Client: An arginine sits among the hydrophobic side chains of a helix on my target, a Rhodobacterales protein of the polyketide cyclase / dehydrase and lipid transport family.

The target sequence is: MNFTGKEDIEKPIDEVFAAVTDHESFEKQVLRRGYEISRTDALAAPGVGMAWKMRFPIRGQMRDLTARVATYERPEVVALDITIGGLDAVVKIDLIELSKMRTRMSLDIELMPRTITARVLVQSLRLRRASLTQGLRRRMADFALQVEGRAAPTA

The starting 65-residue minibinder is: MNFKGMTKRERIAYHLKDRLGGFAKTKESLELMRKGLEMVADEVENEDDREEYDAFKEIIEELLQ

How do they meet?

Consultant: That arginine is the target's Arg119, which forms a salt bridge with binder Glu43. The binder's second helix lies along the target helix from Ile116 to Leu127. Its third covers target Ile116, Thr117 and Val120, and its first reaches target Thr117, Leu121 and, on a strand, Arg63. Every structure and binding effect here is computed, not measured.

Client: What does F23I+E52Y+F56R do?

Consultant: The predicted effect is negative. No reliable pose emerges, so only the old contacts offer clues. Binder Glu52 gives up its hydrogen-bonding carboxylate at target Thr117, and a charge replaces the ring lying against target Val120. Either could hurt.

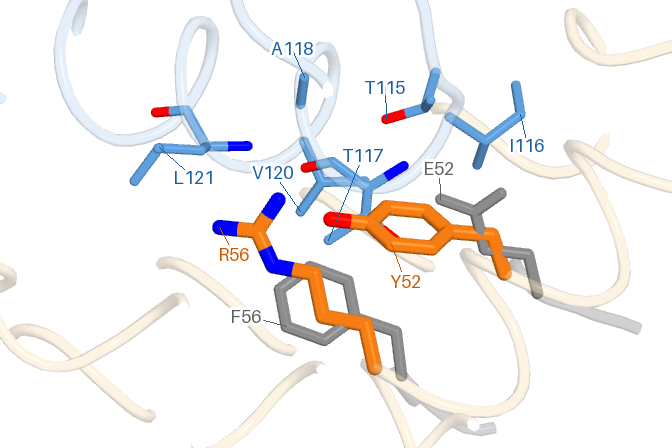
E52Y+F56R laid onto the earlier pose near target Ile116, Thr117 and Val120, with old side chains gray, new ones orange and target residues blue. Throughout, dashed lines are the polar contacts of just the one model drawn; the description keeps to bonds found in a majority of the models.

Client: And D18Y+F23Y+E43Y?

Consultant: This variant is predicted to bind more weakly. Its placement is uncertain, but tyrosine cannot reproduce Glu43's salt bridge to target Arg119, which is one possible cost among the three swaps.

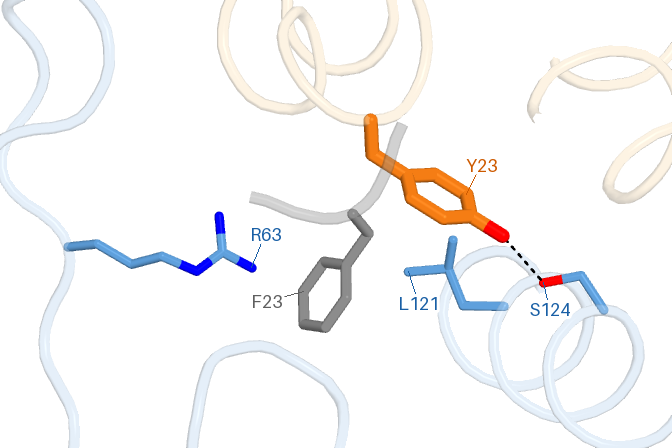
F23Y beside target Arg63, Leu121 and Ser124.

Client: How about D18N+F23D+S29Q?

Consultant: The modelled interaction is essentially unchanged. Binder position 23 leaves target Leu121, all three new residues only graze target Arg59, and backbone hydrogen bonds to target Arg63 and Ser124 disappear. The contacts don't explain why this is tolerated. The starting sequence remains the working design.

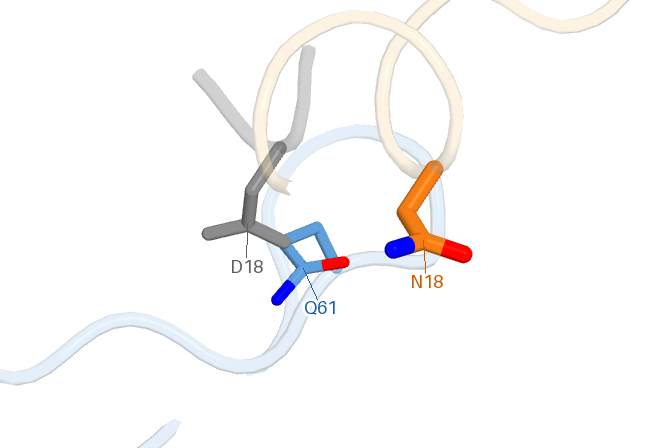
D18N near target Gln61, with the old binder laid onto the new pose.

Client: What happens with D18L+K25W+V40E?

Consultant: It is inferior by the score, with no dependable pose. Binder Val40 normally nestles among target Ile116, Arg119, Val120 and Gln123. A carboxylate there would probably have to shed water, a cost the nearby arginine may not repay.

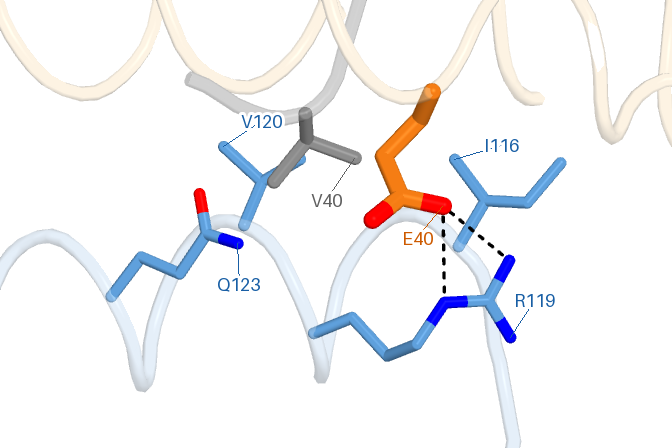
V40E among target Ile116, Arg119, Val120 and Gln123.

Client: And D18E+G36A+F56V?

Consultant: The predicted effect is neutral, and the swaps are not kept. Binder Ala36 rests against target Gln123 and Ser124, which glycine hardly reaches, and Glu18 meets target Gln61. Meanwhile, Val56 loses most of phenylalanine's contact with target Thr117 and Val120. Gains and losses may cancel.

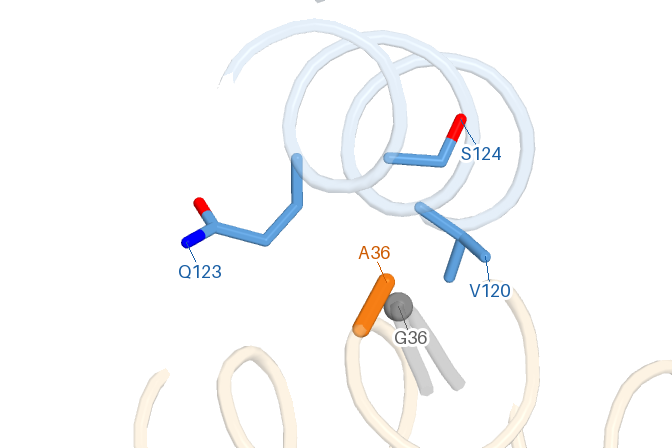
G36A facing target Val120, Gln123 and Ser124.

Client: What about H15M+L32P+F56W?

Consultant: The modelled interaction gets weaker, and the pose is unresolved. Binder Leu32 ordinarily contacts target Leu127 and Arg128 and makes a backbone hydrogen bond to Ser124. Proline may distort that stretch of the binder's second helix, while tryptophan may crowd Phe56's place.

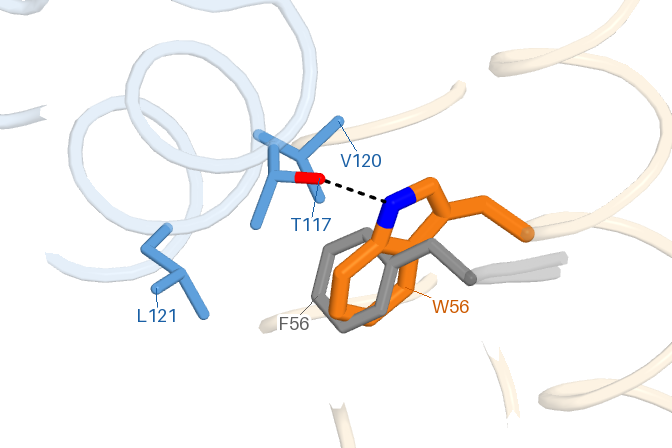
F56W beside target Thr117, Val120 and Leu121.

Client: How does L16P+D18S+V40M fare?

Consultant: Weaker binding is predicted. Without a trustworthy pose, I can only infer why: proline could disrupt the first helix where Leu16 meets target Thr117, and methionine may be too long for Val40's niche.

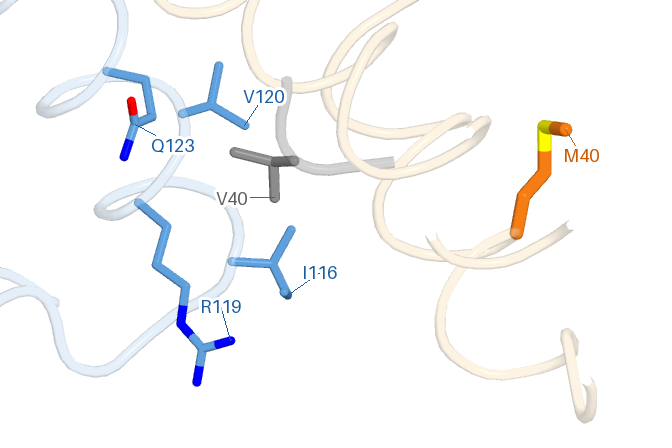
V40M laid onto the earlier pose among target Ile116, Arg119, Val120 and Gln123.

Client: And D18A+L32E+L37F?

Consultant: By the score, it is inferior. Glutamate replaces a leucine that suits the target's hydrophobic Leu127, and a rigid ring replaces the leucine against target Val120. Both are plausible liabilities, though there is no firm pose to check.

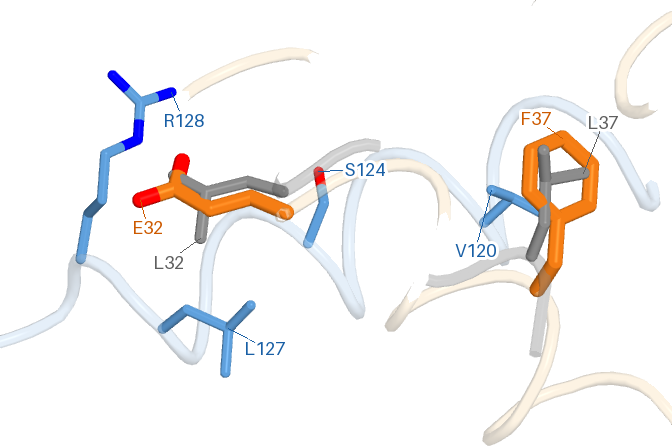
L32E+L37F near target Val120, Ser124, Leu127 and Arg128.

Client: What does D18E+G36L+E43T give?

Consultant: This variant is predicted to bind far more tightly and becomes the working design. Binder Leu36 lies against target Gln123 and Ser124, apparently filling space that glycine leaves empty. Thr43 replaces the salt bridge to target Arg119 with packing and hydrogen bonds, one through the backbone. The pose shifts, so binder Asp49 now pairs with that arginine and Phe23 reaches target Arg59, while backbone bonds to target Arg63 and Ser124 go.

Glu18 only brushes target Gln61 and also appears in a neutral variant. That points toward the other two swaps, though neither is isolated.

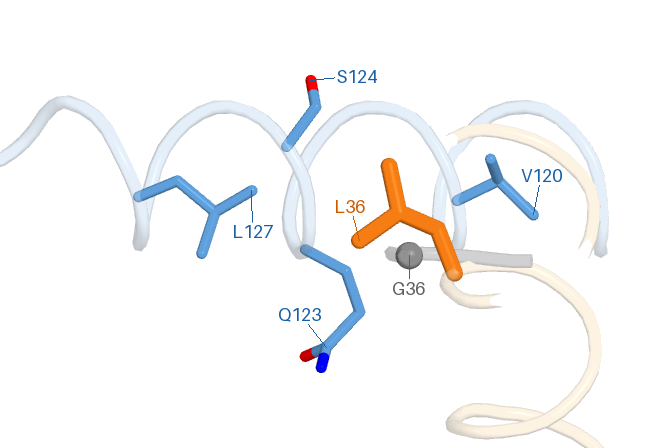
G36L facing target Val120, Gln123, Ser124 and Leu127.

Client: From there, what about D49L+E52T+Y53I?

Consultant: The predicted effect is strongly negative, and no clear pose remains. All three original residues contact target Ile116, while Asp49 pairs with target Arg119 and Glu52 hydrogen-bonds to the backbone of target Ile116 and Thr117. Removing both acids probably unfastens the third helix.

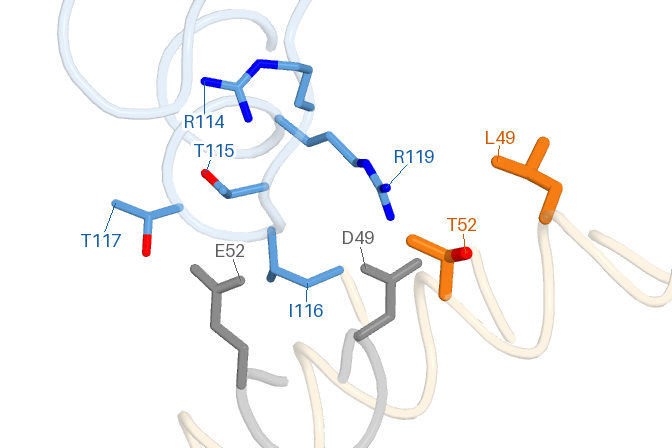
D49L+E52T laid onto the earlier pose near target Thr115, Ile116, Thr117 and Arg119.

Client: And L16N+R19D+T43W?

Consultant: It is far inferior by the score, and cannot be placed reliably. R19D removes a positive charge close to target Arg63, but any relief seems outweighed. Asparagine makes the contact with target Thr117 less hydrophobic, and bulky tryptophan is unlikely to copy threonine's bonds to target Arg119.

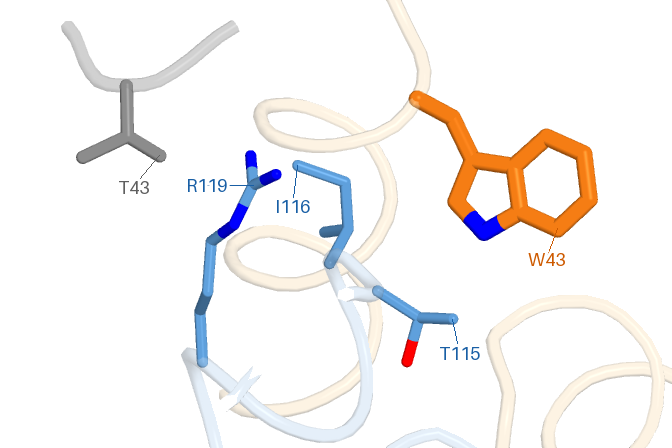
T43W laid onto the earlier pose near target Thr115, Ile116 and Arg119.

Client: What happens with R19F+M33Y+A55V?

Consultant: The modelled interaction gets stronger, so all three swaps enter the working design. Binder position 19 trades a like-charge encounter with target Arg63 for a ring against target Thr117 and Leu121, and Phe23 also settles onto that leucine. Tyr33 covers target Val120, which methionine only skims. Val55 makes no lasting contact, so broader hydrophobic coverage and less repulsion are the likelier reasons.

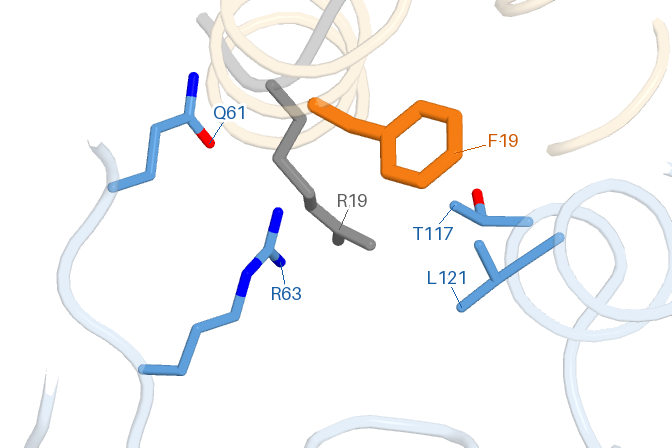
R19F near target Gln61, Arg63, Thr117 and Leu121.

Client: How about E18D+F19K+T43E?

Consultant: Predicted binding is much weaker. Lys19 abandons target Thr117 and Leu121, Phe23 also loses that leucine, and Asp18 lacks the backbone bond that Glu18 now makes to target Gln61. Glu43 restores a salt bridge to target Arg119, but that evidently cannot rescue the combination.

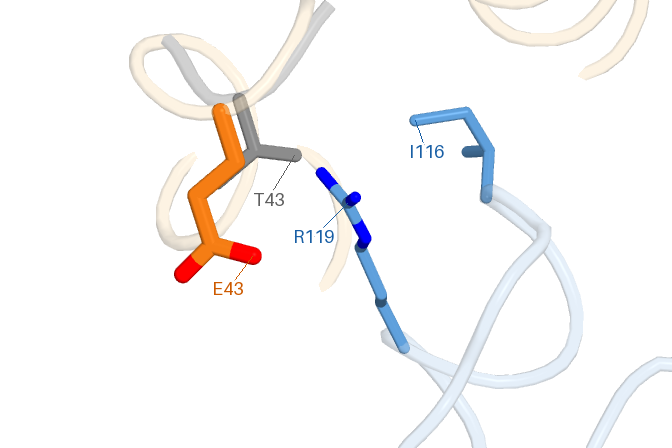
T43E beside target Ile116 and Arg119.

Client: And G21S+E52Q+Y53L?

Consultant: The score marks it as far inferior. Binder Ser21 gains a hydrogen bond to target Gln61, but Leu53 scarcely reaches target Ile116. Gln52 keeps the bond to that isoleucine's backbone while losing those to target Thr117. Exposed backbone NH groups at the start of a helix suit a carboxylate, so a neutral amide may be a poor substitute.

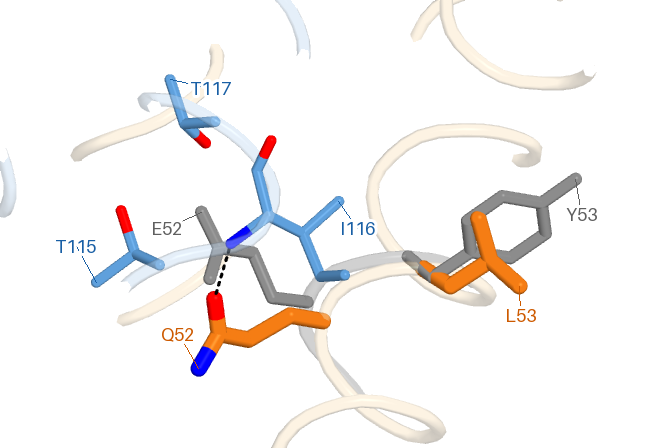
E52Q+Y53L near target Thr115, Ile116 and Thr117.

Client: What does F23Y+T43V+D49S do?

Consultant: The modelled interaction weakens sharply. Binder Val43 is about threonine's size and still touches target Arg119, but the hydrogen bonds vanish, as does the salt bridge from position 49. Tyr23 also loses target Ile58. Depriving the arginine of polar partners is a likely cause.

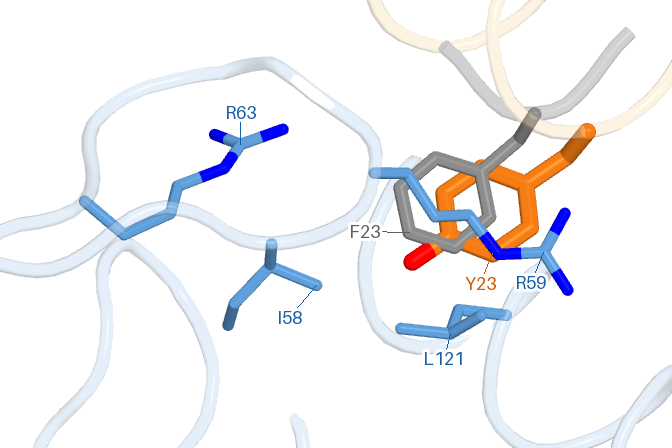
F23Y among target Ile58, Arg59, Arg63 and Leu121.

Client: What about F19S+G21L+F56T?

Consultant: A large negative effect is predicted. Small polar residues replace two rings that cover target Thr117, Val120 and Leu121, and Leu21 finds no stable partner. Binder Leu16 and Phe23 lose contacts too. The second helix gains some packing, apparently too little to compensate.

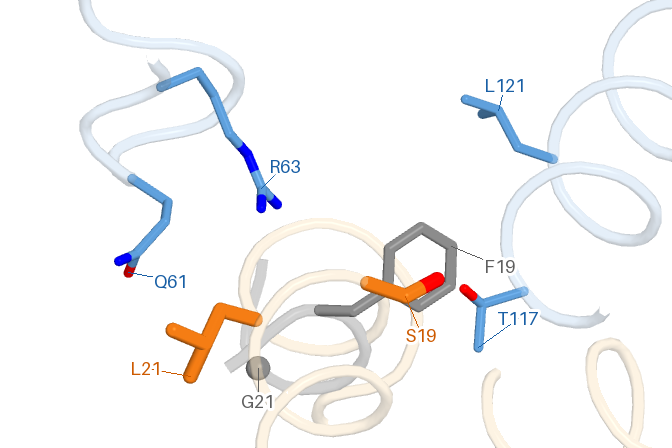
F19S+G21L near target Gln61, Arg63, Thr117 and Leu121.

Client: And F19Y+L36Y+E52R?

Consultant: This variant is predicted to bind far more weakly. Both tyrosines keep the old packing, with Tyr19 adding a hydrogen bond to the backbone of target Leu121, and Tyr36 reaching target Leu127 as binder Leu32 loses it. Arg52, however, forfeits all of glutamate's hydrogen bonds, making it the leading suspect.

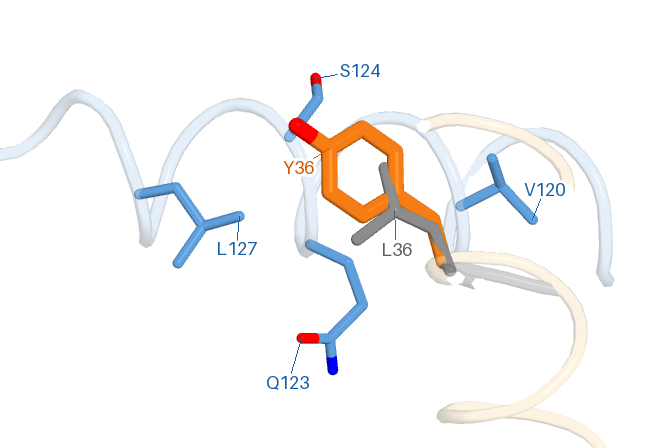
L36Y facing target Val120, Gln123, Ser124 and Leu127.

Client: How does R9F+E18D+L36A fare?

Consultant: By the score, it is greatly inferior. Binder position 9 stays off the interface, and Asp18 loses the backbone bond to target Gln61. Ala36 still touches target Gln123 and Ser124, plus Val120, so the contacts explain little of the drop. Alanine may fill that space less fully than leucine.

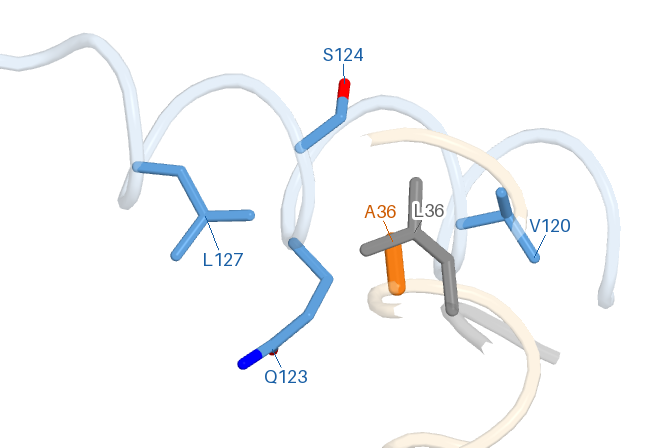
L36A facing target Val120, Gln123, Ser124 and Leu127.

Client: Which design is best overall?

Consultant: The working design carrying D18E+R19F+M33Y+G36L+E43T+A55V. It is far superior to the start by the score, and its interface is predicted with confidence.

Its sequence is: MNFKGMTKRERIAYHLKEFLGGFAKTKESLELYRKLLEMVADTVENEDDREEYDVFKEIIEELLQ

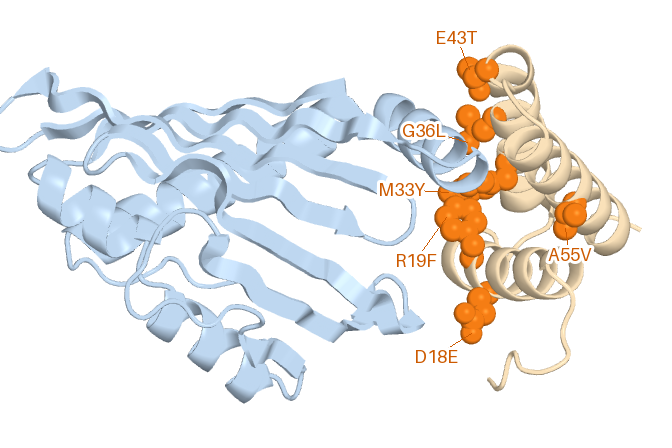
The final complex, with the target pale blue, the binder pale orange and side chains that differ from the start as orange spheres.

Client: So what does this target want from a binder?

Consultant: The predictions favor hydrophobic coverage of the target helix, with polar anchors near its start. Binder Glu52 supplies a carboxylate for the backbone of target Ile116 and Thr117, while a small hydroxyl-bearing residue at 43 and an acid at 49 share target Arg119.

For coverage, they favor aromatic rings at binder positions 19, 23, 33, 53 and 56, over target Ile116, Thr117, Val120 and Leu121. Leucine at binder position 36 lies against target Gln123 and Ser124, supported by a compact valine at 40 and leucines at 16, 32 and 37.

They disfavor variants that put prolines in the contacting helices, add charge at 40 or 56, replace Phe19 with a charged or small polar residue, or strip away the polar anchors. Because the swaps come in groups, each single-position preference remains an inference.